Student: How can a small helical binder grip a site made mostly of loops, where greasy side chains, charges and exposed backbone lie side by side?

Tutor: It has to cover nonpolar surface without leaving buried polar groups unpartnered. The target here is the energy transducer TonB from Acinetobacter baumannii, and the structures and outcomes we discuss all come from a predictive model rather than from measurement.

Student: The target sequence is: PAMQQEYSKAQSTQVEHDDVVQVSSVDVLSFGGLDYDDRELKQQNRLVELRIRINEKGQPINIQLRQSSGIQSLDERVIQAARKSRFKPHKINGRAVTIVVDFPVQLKLNRGR

The starting design, an 86-residue minibinder, is: SEEKRRWKEEAMGMMRELQKMKNRAKELLKKLGSEEIKDLIEIISIQFNNLKALLKSEEDKSPLVEQAKSSFRSIVEFFEEVMESQ

Each new design alters the best design so far and is compared with it. What does E81D, in the binder's third helix, do?

Tutor: It underperforms in silico. Both acids form a salt bridge with the target's K88, so the contacts leave the loss unexplained. Perhaps the shorter aspartate reaches less comfortably.

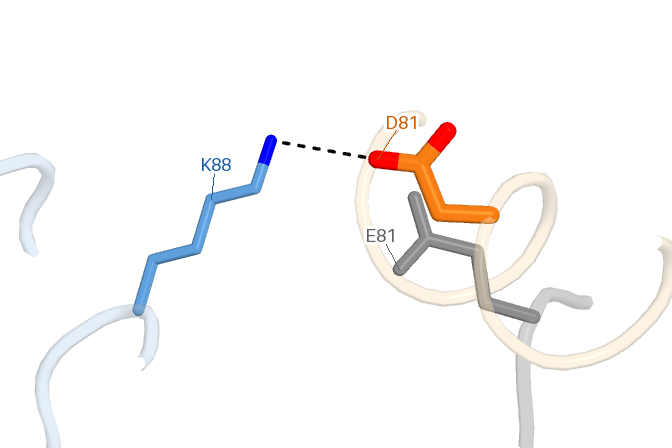
E81D beside the target's K88, with the old side chain gray, the new one orange and target residues blue. Throughout, dashed lines are the polar contacts of just the one model drawn; the text counts only contacts that most of the models share.

Student: What about S74W, in the same helix?

Tutor: The predicted effect is strongly negative. The serine only grazes the target's V28 and L29, and with tryptophan the model cannot place the binder reliably. There may be too little room for the large ring.

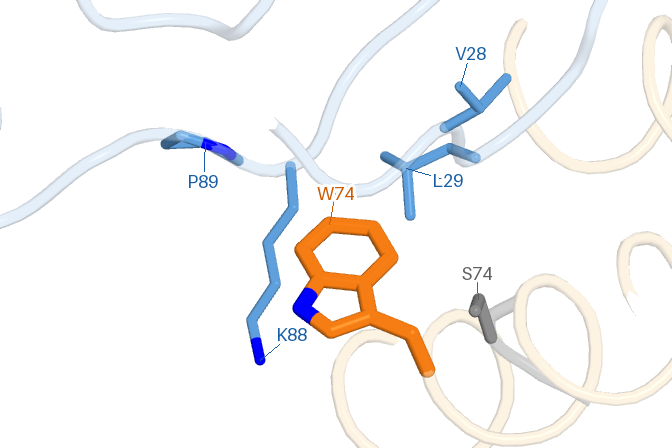
S74W with the target's V28, L29, K88 and P89.

Student: And D39W, in the second helix?

Tutor: It is inferior by the score. The aspartate hardly meets the target's K57, whereas tryptophan lies against it and hydrogen-bonds to its backbone. Those gains don't explain the result, though giving up an acid near a lysine could cost something.

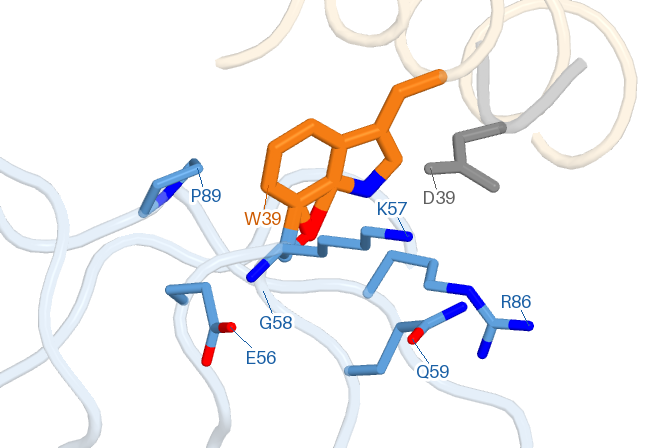
D39W near the target's K57, Q59 and R86.

Student: How does S74A/E81K fare?

Tutor: It is much less likely to bind, by the model, and has no dependable placement. Alanine removes a hydroxyl near the target's V28 and L29, while lysine puts a positive charge where glutamate paired with the target's K88. Repulsion is plausible, but neither substitution is tested alone.

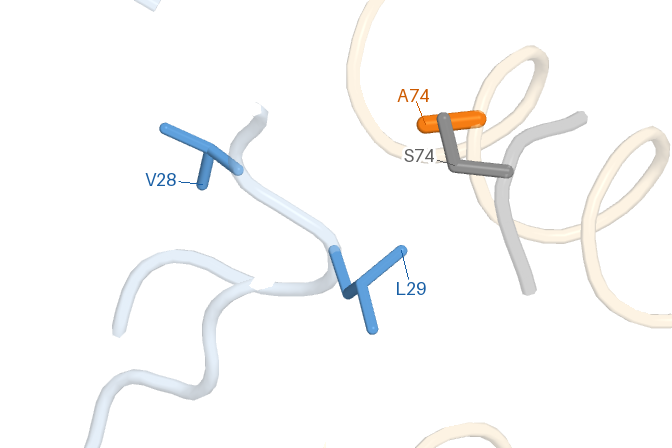
S74A, from S74A/E81K, with the target's V28 and L29.

Student: Next is L64E/I75T, both in the third helix.

Tutor: The pair is predicted to be harmful. The binder's L64 rests against the target's L34, a contact glutamate loses. I75 covers the target's L29, whereas threonine hydrogen-bonds to its backbone, as the binder's Q47 now does too. The binder's I46 also leaves the target's S30. Polar bonds seem poor payment for lost nonpolar contact.

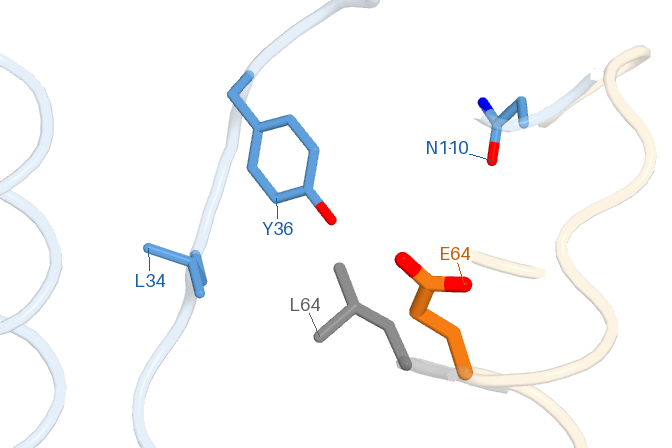
L64E, from L64E/I75T, with the target's L34, Y36 and N110.

Student: What happens with E42Y, in the second helix?

Tutor: It underperforms in silico. A salt bridge with the target's R86 gives way to a ring lying against that arginine. The binder's P63 and E77 gain contacts with the target's Q106 and K88, respectively, yet the ring appears to be a poor fit.

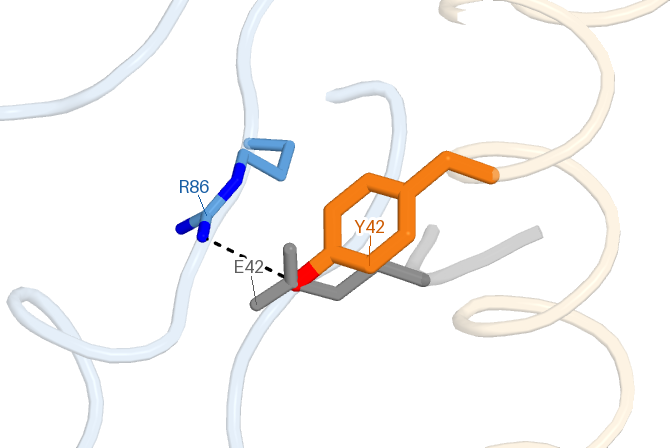
E42Y beside the target's R86.

Student: And its neighbor, with I43Q?

Tutor: The predicted effect is strongly negative. Isoleucine nestles against the target's L29 and R86, while glutamine leaves the binder's position uncertain. An amide probably cannot replace hydrocarbon between a leucine and an arginine's aliphatic stem.

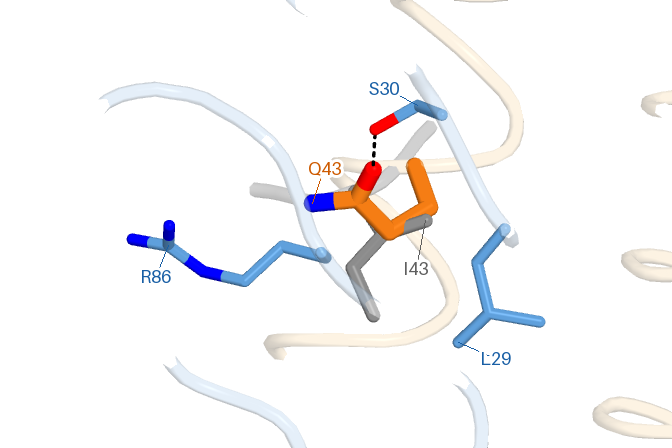
I43Q with the target's L29, S30 and R86.

Student: What does W7R do, in the first helix?

Tutor: It outperforms the start in silico and is carried forward. Neither residue holds a consistent contact with the target here, although the binder's P63 gains one with the target's N110. The benefit may be indirect; the contacts don't settle it.

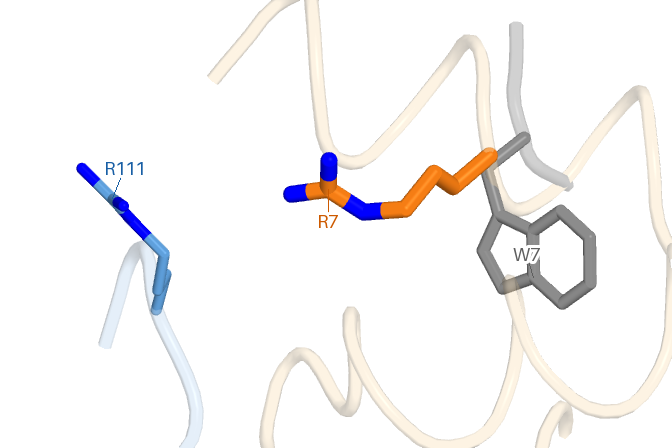
W7R with the target's R111.

Student: What about E42F?

Tutor: It is far inferior by the score. Phenylalanine trades the salt bridge for a nonpolar contact with the target's R86. Meanwhile the binder's I46 loses R86 and its F78 loses the target's K88, suggesting that the ring disturbs the surrounding fit.

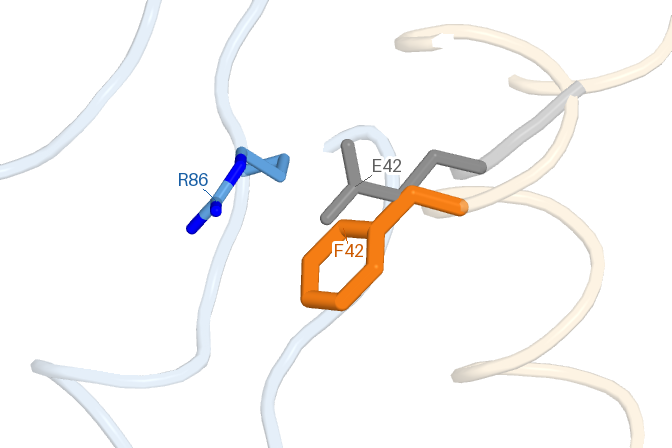
E42F beside the target's R86.

Student: And S71A, in the third helix?

Tutor: It is predicted to be harmless, but no better, so serine stays. Its hydrogen bond to the backbone of the target's V28 disappears, and alanine merely brushes V28, L29 and S30. That bond seems dispensable.

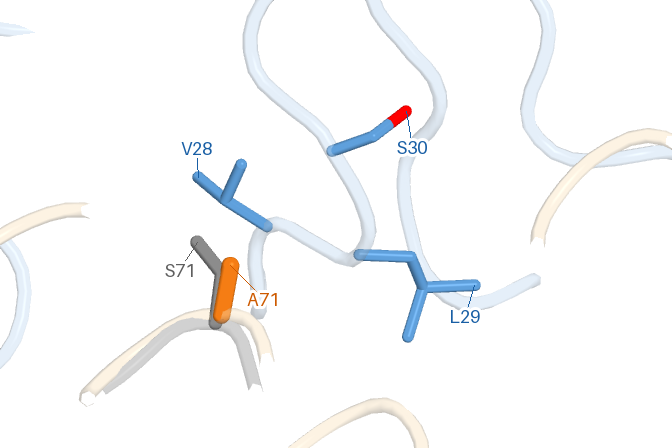
S71A with the target's V28, L29 and S30.

Student: How does E81Y compare?

Tutor: Binding becomes much less likely, by the model. Tyrosine cannot form the salt bridge with the target's K88, and no convincing arrangement emerges. Together with the earlier substitutions here, this suggests that both charge and reach matter.

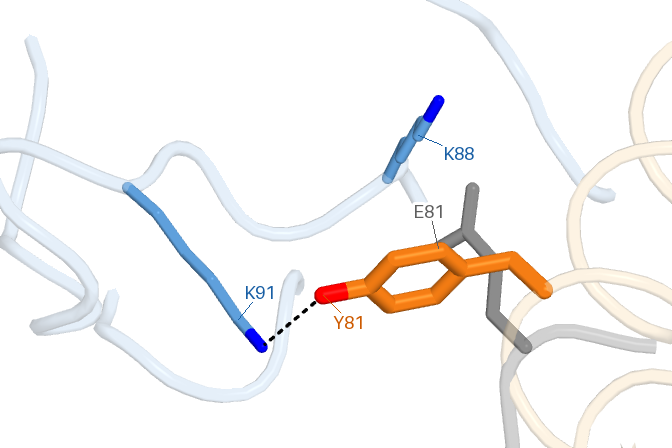
E81Y with the target's K88 and K91.

Student: What about I46L, in the second helix?

Tutor: It is superior by the score and joins W7R in the best design so far. Isoleucine contacts the target's S30 and R86; leucine keeps only R86, while the binder's N50 gains a hydrogen bond to S30. Moving the side chain's branch outward may let that bond form.

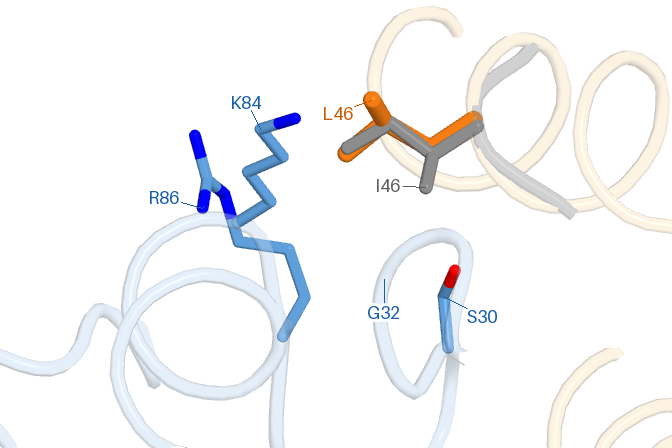
I46L with the target's S30, G32, K84 and R86.

Student: Next is N50I/K61G, in the second helix and the loop after it.

Tutor: The predicted effect is strongly negative. The binder's N50 hydrogen-bonds to the target's S30 and the backbone of F31 and G33, which isoleucine cannot do. The binder's K61 forms a salt bridge with the target's D35 and bonds to the backbone of Y36, whereas glycine only skims the target's N110. Either loss could be responsible.

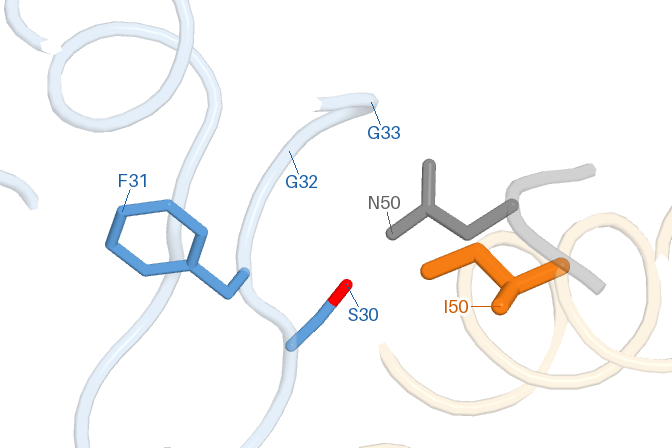
N50I, from N50I/K61G, with the target's S30, F31, G32 and G33.

Student: And L46I/D60I?

Tutor: It performs about equally in silico and is not kept. Position 46 still contacts the target's R86, while loop position 60 loses its faint touch on the target's N110. The binder's E59 moves from the target's like-charged D37 to hydrogen-bond with N110, and its K61 switches from the target's D35 to D38 and lies against Y36. These shifts might offset giving up leucine.

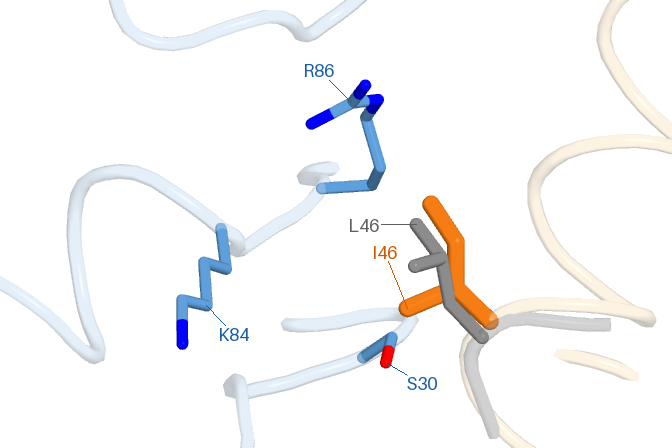
L46I, from L46I/D60I, with the target's S30, K84 and R86.

Student: What does F78Y do, in the third helix?

Tutor: The predicted effect is neutral, and phenylalanine stays. Both rings sit against the target's L29, K88 and P89, so the hydroxyl appears tolerated without adding anything.

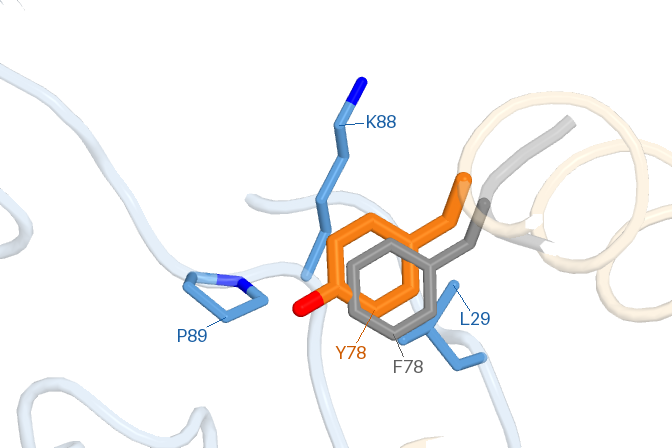
F78Y with the target's L29, K88 and P89.

Student: What about D60V/I75L?

Tutor: The pair is predicted to be helpful, and both substitutions are kept. Oddly, valine loses the slight contact with the target's N110, and leucine touches the target's L29 more lightly than isoleucine does. Elsewhere, the binder's Q47 meets the target's S30, and its K61 swaps the target's D35 for D38 and reaches N110. The binder's E59 escapes the target's D37, while its S71 loses the bond to V28. The rearrangement may explain the gain, but neither substitution can claim it alone.

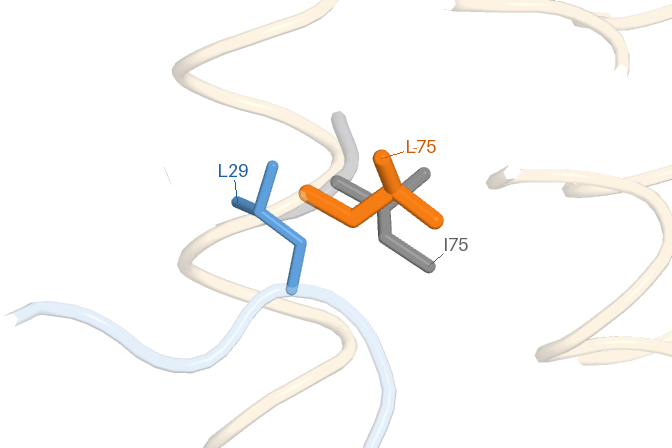
I75L, from D60V/I75L, beside the target's L29.

Student: And E42Q?

Tutor: It is about as likely to bind, by the model, and glutamate stays. Glutamine gives up the salt bridge with the target's R86 and finds no lasting replacement. So the aromatic substitutions here probably suffer more from their bulk or nonpolar character than from lost charge.

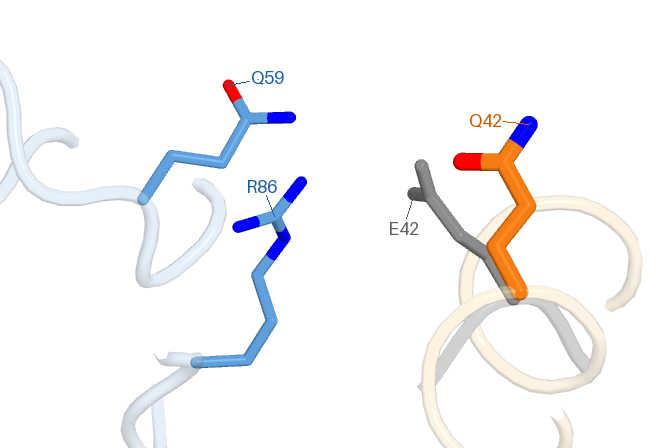
E42Q with the target's Q59 and R86.

Student: How does Q67L fare, in the third helix?

Tutor: It is level by the score and is not adopted. Glutamine scarcely reaches the target's F31, while leucine settles against it. The chemistry matches, but the extra contact brings no clear predicted benefit.

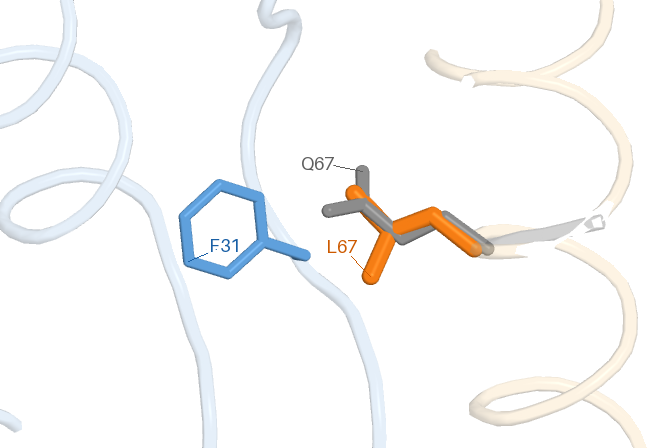
Q67L beside the target's F31.

Student: And L46Y?

Tutor: It underperforms in silico, so leucine stays. Tyrosine loses the contact with the target's R86 and only brushes its S30 and K84. The ring probably fits this space less well than a branched aliphatic chain.

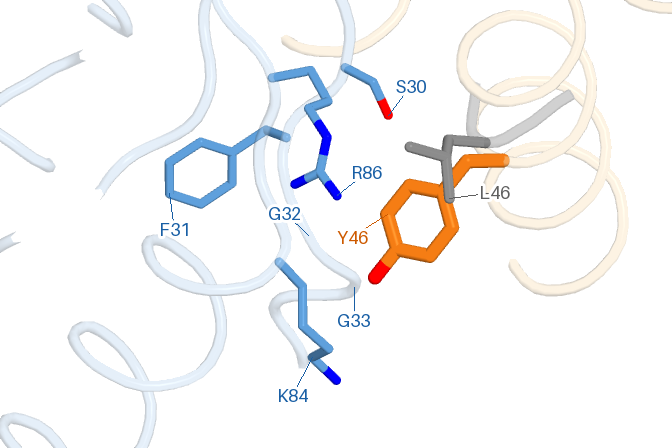
L46Y with the target's S30, F31, K84 and R86.

Student: Which design is best overall?

Tutor: The one carrying W7R/I46L/D60V/I75L. It far outperforms the start in silico, and its interface is confidently predicted. In this complex the binder's R7 does reach the target, hydrogen-bonding to the backbone of R113.

Its sequence is: SEEKRRRKEEAMGMMRELQKMKNRAKELLKKLGSEEIKDLIEIISLQFNNLKALLKSEEVKSPLVEQAKSSFRSLVEFFEEVMESQ

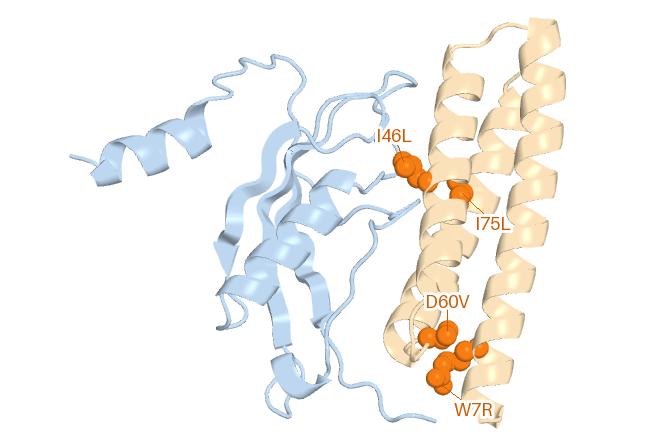
The final complex, with the target pale blue, the binder pale orange and side chains that differ from the start as orange spheres.

Student: So what does this target want from a binder?

Tutor: The predictions favor nonpolar cover for the target's L29, R86 and P89: isoleucine at binder position 43, leucine at 46, and phenylalanine or tyrosine at 78. They also favor glutamate at 81, opposite the target's K88.

Evidence from paired substitutions is less certain. It supports the binder's N50 bonding to the target's S30 and F31 backbone, and its K61 reaching the target's Y36 and a nearby aspartate. It also supports nonpolar side chains at 64 and 75, and valine at 60 together with leucine at 75. Arginine is preferred to tryptophan at 7, for unclear reasons.

Position 42 accepts glutamate or glutamine, and 67 and 71 tolerate the nonpolar replacements tried. The predictions discourage aromatic rings at 39, 42, 46, 74 and 81, a polar amide at 43, and shortening the acid at 81.